The target is a DAC domain-containing protein from Pseudomonas, and the sequence used here may be a single domain of it.

Target sequence: MTCKISDFPLTLLKLTNANKKKQFTGLGIVFYNDLQSLPITALGSTATPKPELPISRIDTIACTLALLSDLQSPWHDGFHLININSQTLTHISQFLAPPLDHLPDDKSTRPSGARLMTAMLSSMVSGINCIGVLNTSGEIIIYKNGKASKEAALPYE

Starting design, a 65-residue minibinder: MSPYGKFPTREALKKAIKWVREYGEAKGKTLLEVLDKDPDPFVVPVKEAYEAIGEEEAYKILEER

The two are predicted to dock like this:
């Protein structure tokens, strides 16, 4: 299934939610245009994951992310990276360390946890198209240019 | 087996610890308060690595640029 670039993040997160397991930990995904300048560092196992990266079929990506985001997986921490232009999962389990100097002074507009704050700040980094977060309750948040849009991933079909 | 928990290098852990400290400061909390009490899965691997390296090495890392 090929998806429009603008629809791909939400479509993928909905598919991932449909495949989540009992011990799903939530996940964050970086949808990037340009890998080279991203503020990332490696986290998690150095073992080769199965299936091997890169992965370009949206259904396979969704199943893989659901498996990776289970508490028993060695890669359930951090963010996974997708090239938005090729719609390809290229990296998993990255620690994302965006600059904190764009954080809103008004605390009421700040995300409440580290994962969401990292996602908001990273969405303003050059080379990142947007950041998607799927929490354990199935809520989807997409950050683009520091702005959130929310949608519940509905289980109907 | 990495001496830095799930971080493959000292530099990777240094970047992560400093980020969590700055994150804590933005919330009015010290690094240790964040590591002790924040269950966020983005914080937990930093806590585990901090515990693995011990306080002496952690203080060295925090004093570096």
């Amino acid at each position: 299934m090929t998806c429009k670039i603008s629809d791909f993040p939400l479509t993928l997160l909905k598919l991932t939610n449909a495949n989540k397991k009992k011990q799903f930990t939530g996940l964050g995904i970086v949808f990037y245009n340009d890998l080279q300048s991203l503020p990332i560092t490696a986290l998690g196992s150095t073992a080769t994951p199965k299936p091997e990266l890169p992965i370009s079929r949206i259904d396979t990506i969704a199943c893989t992310l659901a498996l990776l985001s289970d508490l028993q997986s060695p890669w359930h921490d951090g963010f996974h990276l997708i090239n938005i232009n090729s719609q390809t999962l290229t990296h998993i389990s990255q620690f994302l360390a965006p600059p904190l100097d764009h954080l809103p002074d008004d605390k009421s507009t700040r995300p409440s946890g580290a994962r969401l704050m990292t996602a908001m700040l990273s969405s303003m980094v050059s080379g990142i198209n947007c950041i998607g977060v799927l929490n354990t309750s199935g809520e989807i948040i997409i950050y683009k240019n520091g702005k959130a849009s929310k949608e519940a991933a509905l289980p109907y079909e | 087996m990495s001496p830095y928990g799930k971080f493959p290098t000292r530099e990777a852990l240094k970047k992560a610890i400093k980020w969590v400290r700055e994150y804590g400061e933005a919330k009015g909390k010290t690094l240790l308060e964040v590591l002790d009490k924040d269950p966020d899965p983005f914080v937990v691997p930093v806590k585990e690595a901090y515990e693995a390296i011990g306080e002496e090495e952690a203080y060295k890392i925090l004093e570096e640029r």

The site on the target takes in the strand residues Phe95 and Leu96, the loop from Ala97 to Leu103, and a helix carrying Ala114, Arg115, Met117 and Thr118. Thr41 to Gly44 and Asp77 form one flank. All structures here are computed, and the effect of each substitution is inferred from those predictions rather than measured. Each mutant is built on the best design so far, called the reference, and compared with it.

A26L scores level with the reference and is not kept. In the binder's first helix, Ala26 hydrogen-bonds through its backbone to the target's Arg110. Leucine gives up that bond and lies against the target's Leu100 and Leu103, an apparently even trade.

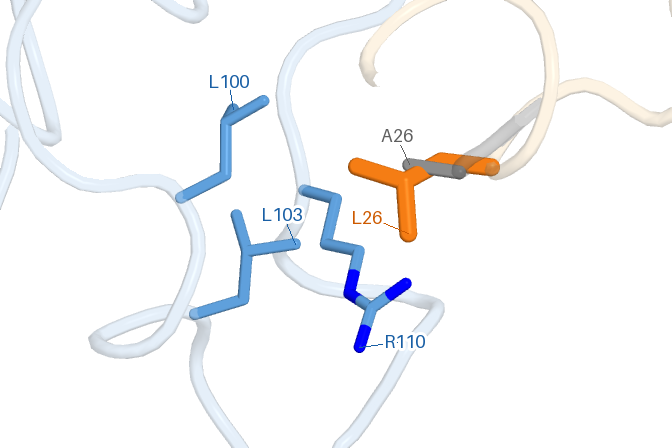
A26L near the target's Leu100, Leu103 and Arg110, with the old side chain in gray, the new one in orange and target residues in blue. In every panel, a dashed line is a polar contact in that particular model; the discussion ignores those that don't recur across predictions.

A12I+A16L+F42I scores below the reference. The binder's Ala12 and Ala16, both in the first helix, rest on the target's Thr41 and Phe95, while its loop residue Phe42 sits among the target's Phe79, Phe95, Leu96, Ala114 and Thr118. The mutant cannot be placed with confidence, and no single substitution can be blamed.

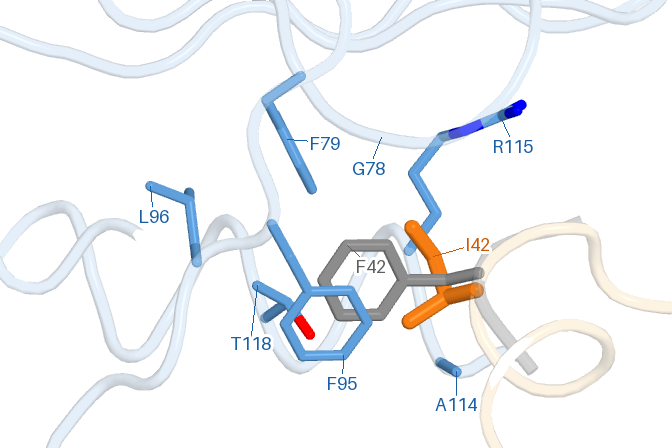
F42I among the target's Phe79, Phe95, Leu96 and Thr118.

With K6M+W19Y+D40Y, predicted affinity falls, and no reliable binding arrangement emerges. Methionine cannot form the salt bridge between the binder's Lys6 and the target's Asp77. Tyrosine is smaller than the binder's Trp19, which spans the target's Phe95, Ala97, Pro98 and Leu100. The binder's Asp40 had hydrogen-bonded to the backbone of the target's Ala114 and Arg115. Any of these changes could be responsible.

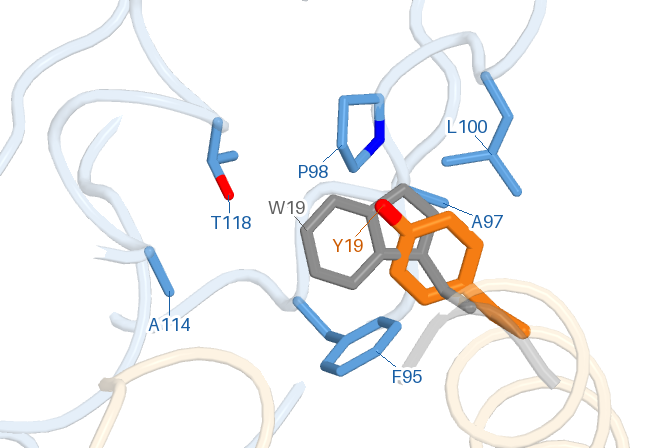
W19Y beside the target's Phe95, Ala97, Pro98 and Leu100.

F7I comes out behind in the prediction, with its placement uncertain. Phe7, in the binder's opening loop, lies against the target's Leu43 and Phe95. Isoleucine is just as hydrophobic but shorter and branched, so the reach and flat shape of the ring probably matter.

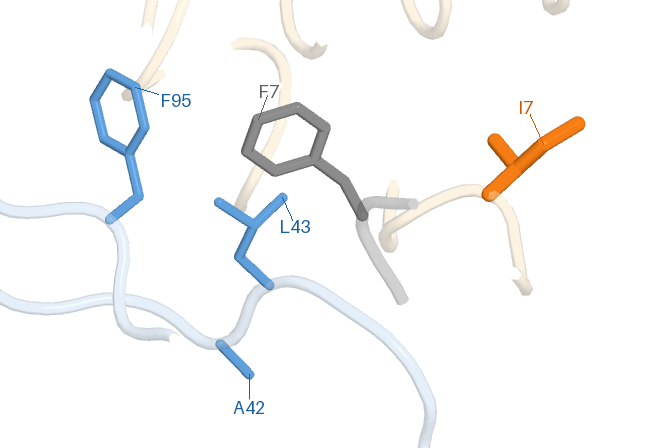
F7I, overlaid on the reference pose, near the target's Ala42, Leu43 and Phe95.

K6I+F7M+P41V is expected to reduce affinity, and yields no dependable complex. It removes the binder's Lys6 charge and Phe7 ring together, along with Pro41, a loop residue that only grazes the target's Asp77 and Arg115. Their separate effects cannot be told apart.

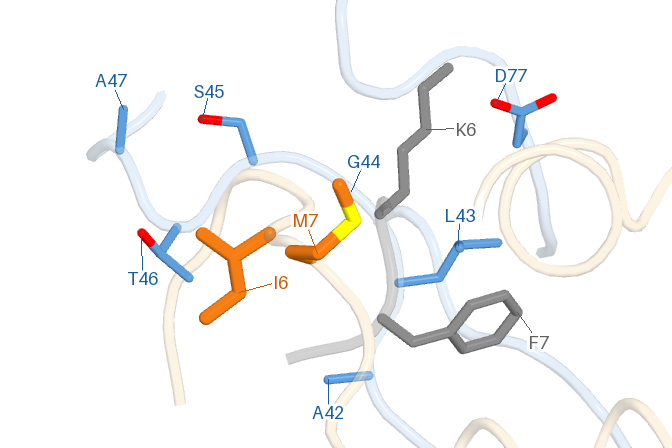
K6I and F7M, overlaid on the reference pose, near the target's Leu43, Gly44 and Asp77.

F42Q scores far above the reference and replaces it. Glutamine gives up the ring's contact with the target's Gly78 and Phe79 but still nestles against Phe95, Ala114, Arg115 and Thr118. It also hydrogen-bonds to the target's Thr118 and to the backbone of Leu96. The likely lesson is that this seemingly hydrophobic pocket holds polar groups, which an amide can satisfy and a phenyl ring can only cover.

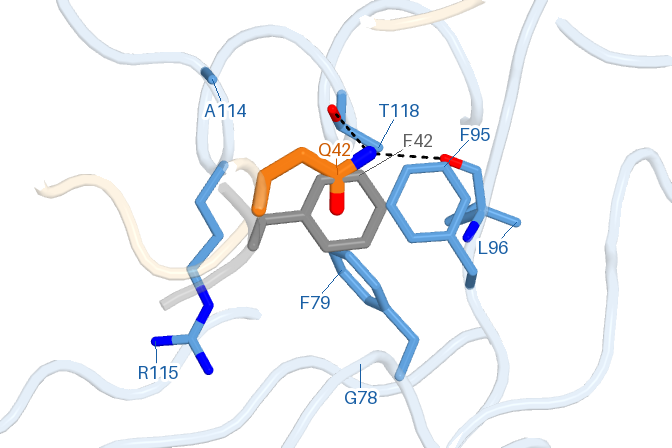
F42Q among the target's Phe79, Phe95, Leu96, Ala114 and Thr118.

D40L makes predicted affinity fall sharply. The binder's Asp40 bonds to the backbone of the target's Ala114 and Arg115, at the start of a helix, where free NH groups typically welcome a carboxylate. Leucine cannot accept these bonds and settles on the target's Met117. The binder shifts, and its Tyr23 and Gln42 both lose touch with the target's Ala114, suggesting that the aspartate positions its neighbors too.

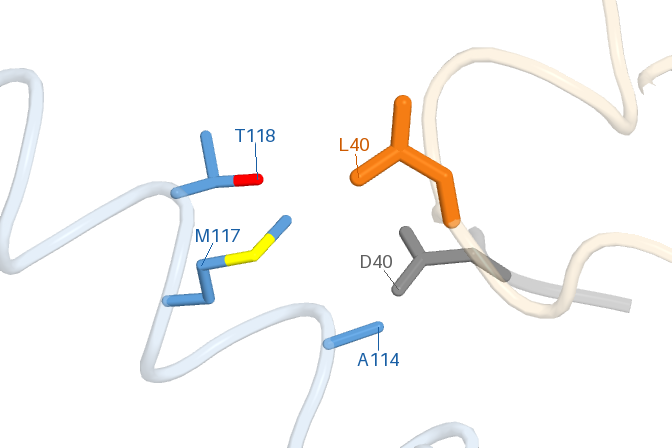
D40L, with the old binder overlaid on the new pose, near the target's Ala114, Met117 and Thr118.

A16P comes out ahead in the prediction and becomes the reference. Proline rests on the target's Phe95, as alanine did. Nearby, the binder's Trp19 trades the target's Phe95 for Ala114, and its Ala12 leaves the target's Thr41. Proline usually strains a helix, and the contacts do not clearly explain the gain, though its compact ring may suit the aromatic surface.

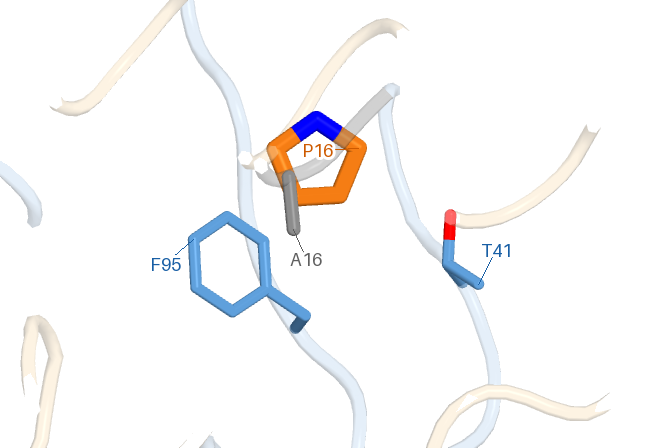
A16P near the target's Thr41 and Phe95.

P16I+Q42I+V43L scores far below the reference, and the prediction finds no convincing placement. The binder's Pro16, on the target's Phe95, and Val43, at the edge of the target's Ala114, both give way to larger residues. Isoleucine at position 42 cannot make glutamine's hydrogen bonds, a plausible but unisolated cause.

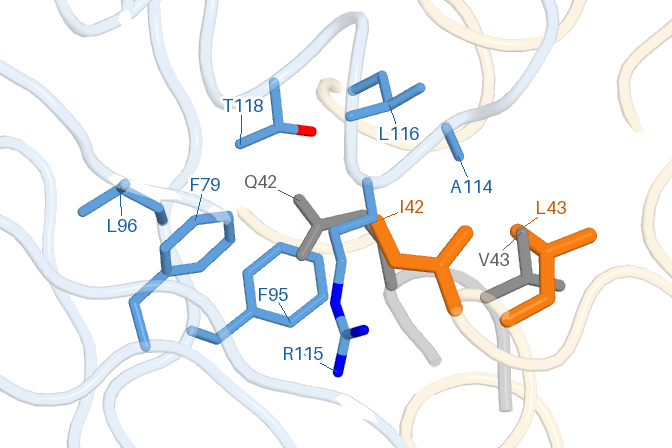
Q42I and V43L, overlaid on the reference pose, near the target's Phe95, Leu96, Ala114 and Thr118.

Y23W leaves predicted affinity about the same and is set aside. Both rings, projecting from the binder's first helix, cover the target's Gly113, Ala114 and Met117. Tryptophan also reaches the target's Leu100 but lacks tyrosine's hydrogen bond to the Ala114 backbone, and the binder's Ala26 loses its bond to the target's Arg110. The extra packing may simply offset these losses.

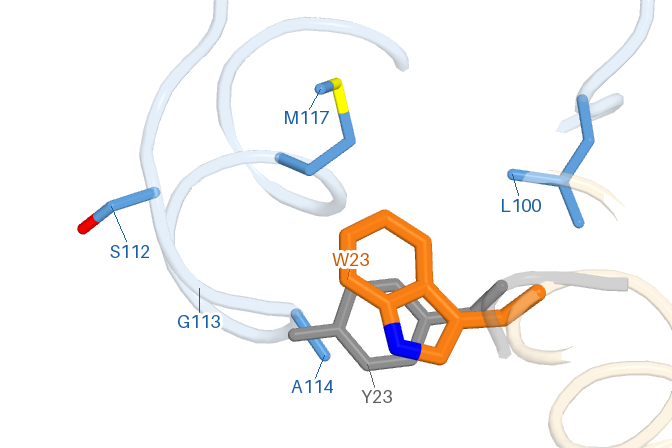
Y23W beside the target's Leu100, Gly113, Ala114 and Met117.

For V46F, predicted affinity falls. Val46, in the binder's third helix, touches the target's Phe95, whereas phenylalanine holds no lasting contact with the target. The larger ring presumably does not fit where valine does.

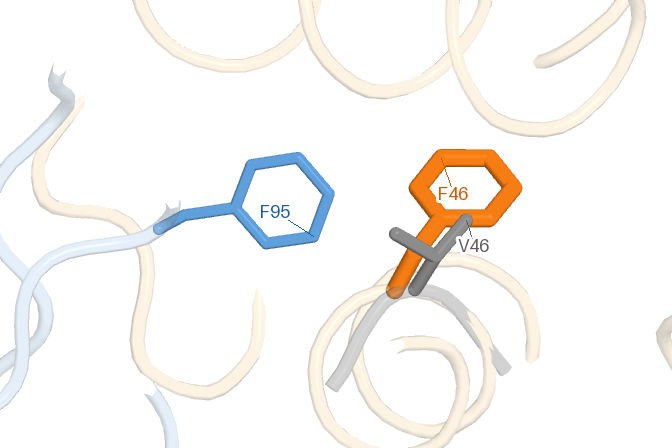
V46F near the target's Phe95.

K15R+A26V+D36E is expected to enhance affinity, and all three substitutions are carried forward. In the binder's first helix, Arg15 reaches the target's Ala97, where lysine had no stable contact. Val26 exchanges the backbone bond to the target's Arg110 for packing against Leu103. The binder's position 36, in its second helix, makes no regular contact as either acid. The gain belongs to the set, and since leucine made a similar exchange at position 26 without benefit, valine cannot be assumed to supply it.

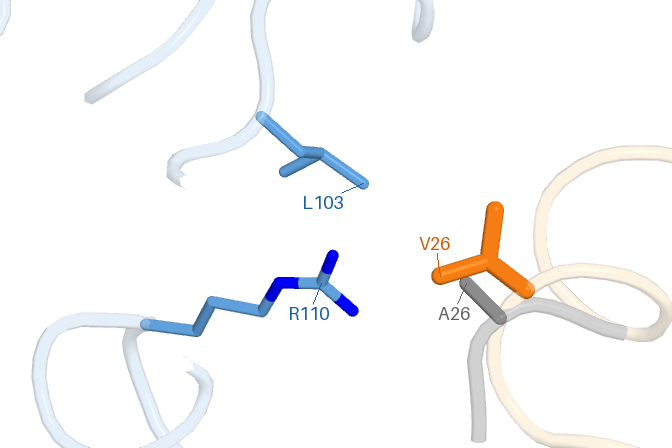
A26V near the target's Leu103 and Arg110.

R21N comes out far behind, with no trustworthy model of the complex. The binder's Arg21 has no persistent contact with the target, so interface contacts do not explain this. Asparagine favors helices much less than arginine and may unsettle the first helix, which carries much of the binding surface.

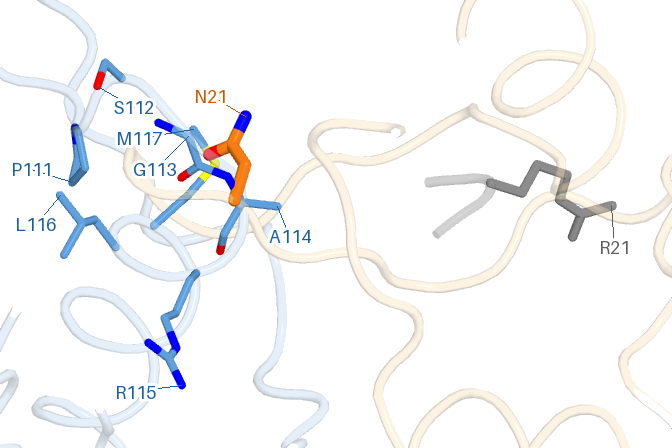
R21N, overlaid on the reference pose, with the target's Pro111 to Met117.

P39Y scores below the reference. Neither residue at this binder loop position keeps contact with the target, yet the binder moves. Its N-terminus picks up the target's Ile40, His91 and Gln94, while its Lys6 loses the target's Leu43, Pro74 and Asp77. Proline may help by stiffening the loop that presents the binder's Asp40 and Gln42.

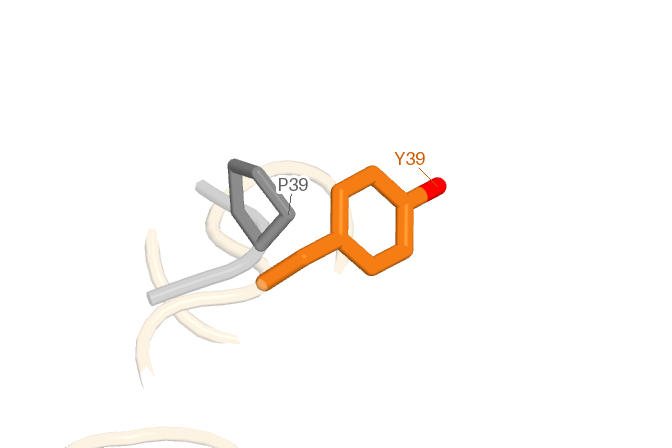
P39Y, with no target residue close enough to be drawn.

Q42L is expected to reduce affinity greatly. Leucine occupies the same pocket, against the target's Phe79, Phe95, Ala114 and Thr118, but has no hydrogen bonds to Leu96 or Thr118. The binder's Glu48 no longer sits near the target's like-charged Asp77, but that does not rescue the mutant. Because leucine is close to glutamine in size, this strongly suggests that the amide is what the pocket favors.

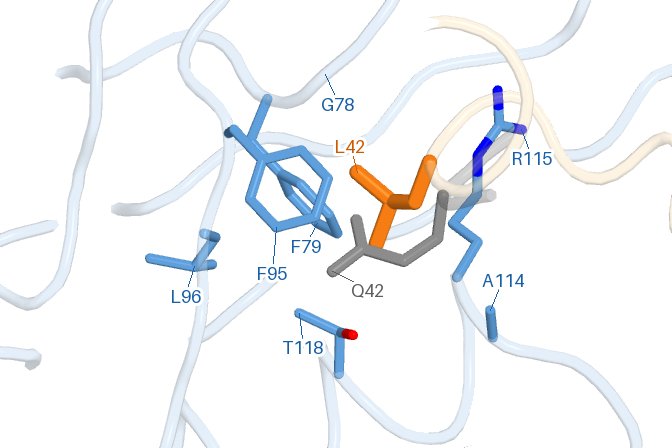
Q42L among the target's Phe79, Phe95, Leu96 and Thr118.

With F7Y, predicted affinity drops steeply. Tyrosine touches the same target residues as phenylalanine, namely Thr41, Leu43 and Phe95, but the binder's adjacent Lys6 loses the target's Leu43 and its bond to the Pro74 backbone. These changes look small for so large a fall. The added hydroxyl may be poorly accommodated in a snug, mostly nonpolar spot.

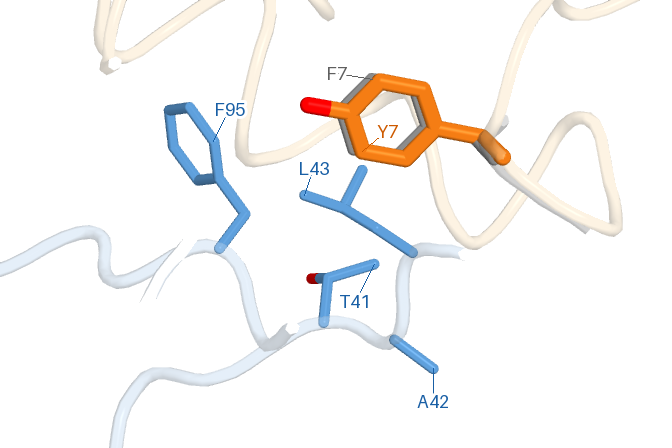
F7Y beside the target's Thr41, Leu43 and Phe95.

R21N+K27E+V43I scores far below the reference and has no well-defined position on the target. The binder's Lys27 and Val43 only brush the target's Ser112 and Ala114, respectively. R21N gave this result alone, so little is learned about the charge reversal or the larger side chain.

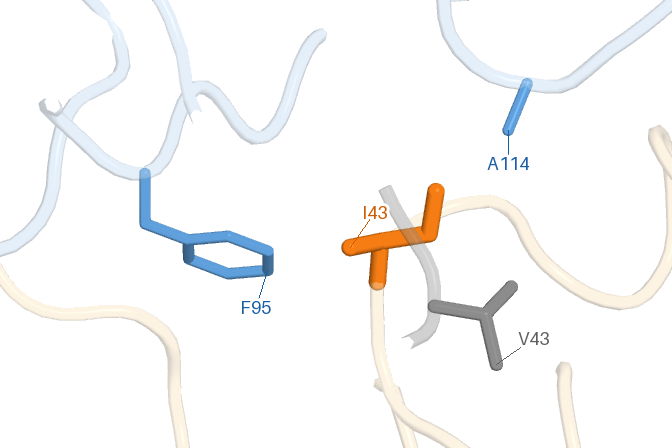
V43I, overlaid on the reference pose, near the target's Phe95 and Ala114.

E22I+D40G+P45A comes out far behind in the prediction. The binder's Ile22 packs against the target's Leu100, which glutamate only skimmed. However, Gly40 has none of aspartate's contacts, and Ala45 keeps the target's Leu43 but loses Asp77. The binder's Gln42 also loses the target's Ala114, Arg115 and its bond to Thr118. Removing Asp40 is the likeliest cause given D40L, though it is not isolated here.

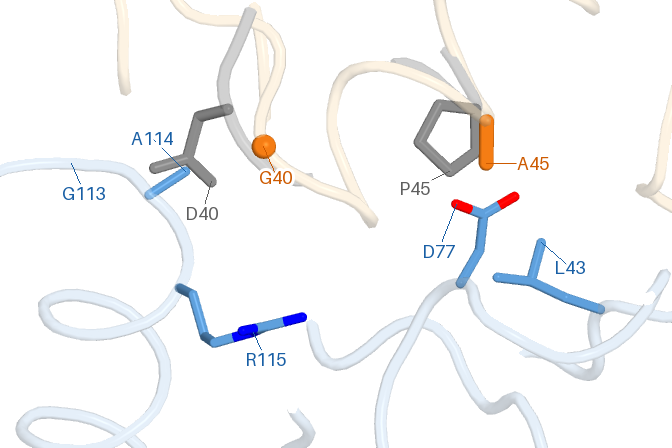
D40G and P45A near the target's Leu43, Asp77, Ala114 and Arg115.

For R15Y+Y23W+D40F, predicted affinity falls a long way, and the binder shifts. Its Tyr15 touches the target's Pro39 as well as Ala97, and its Trp23 leaves the target's Ala114 and Met117 for Leu100 and Leu103. Phenylalanine at position 40 lies among the target's Pro104, Lys107, Arg110 and Met117, without aspartate's backbone bonds. Y23W alone was neutral on an earlier reference, so suspicion again falls on the loss of Asp40, although R15Y may contribute.

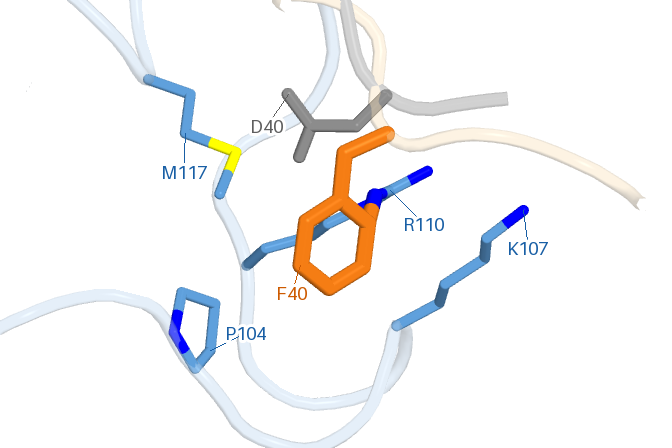
D40F, with the old binder overlaid on the new pose, near the target's Pro104, Lys107, Arg110 and Met117.

The best design overall is K15R+A16P+A26V+D36E+F42Q. It scores far above the starting design, and its interface is predicted with confidence.

Final sequence: MSPYGKFPTREALKRPIKWVREYGEVKGKTLLEVLEKDPDPQVVPVKEAYEAIGEEEAYKILEER

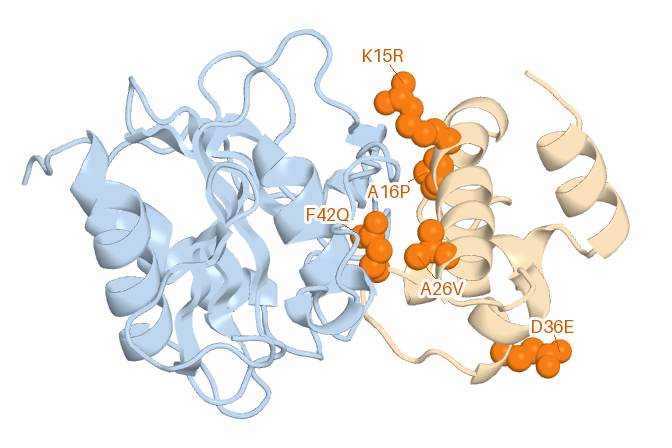
The final complex, with the target in pale blue, the binder in pale orange and the side chains that differ from the start as orange spheres.

For this target, the predictions favor two precisely placed polar side chains surrounded by close hydrophobic packing. Glutamine at binder position 42 bonds to the target's Thr118 and Leu96 backbone, and aspartate at position 40 bonds to the backbone of the target's Ala114 and Arg115. Phenylalanine and leucine both do much worse than glutamine at 42, and every mutant lacking Asp40 comes out behind, even when it gains new packing.

Around the target's Phe95, the favored binder residues are phenylalanine at 7, proline at 16 and valine at 46. Isoleucine or tyrosine at 7 and phenylalanine at 46 are best avoided. The binder's position 23 accepts tyrosine or tryptophan over the target's Ala114 and Met117. Its Trp19, on the target's Ala97, Pro98 and Leu100, and its Lys6, paired with the target's Asp77, are sensible to keep, though neither was changed alone. Arg15, Val26 and Glu36 in the binder are supported only as a group. Finally, the predictions favor retaining the binder's Arg21 and Pro39, which make no steady contact with the target but may hold the contacting helix and loop in shape.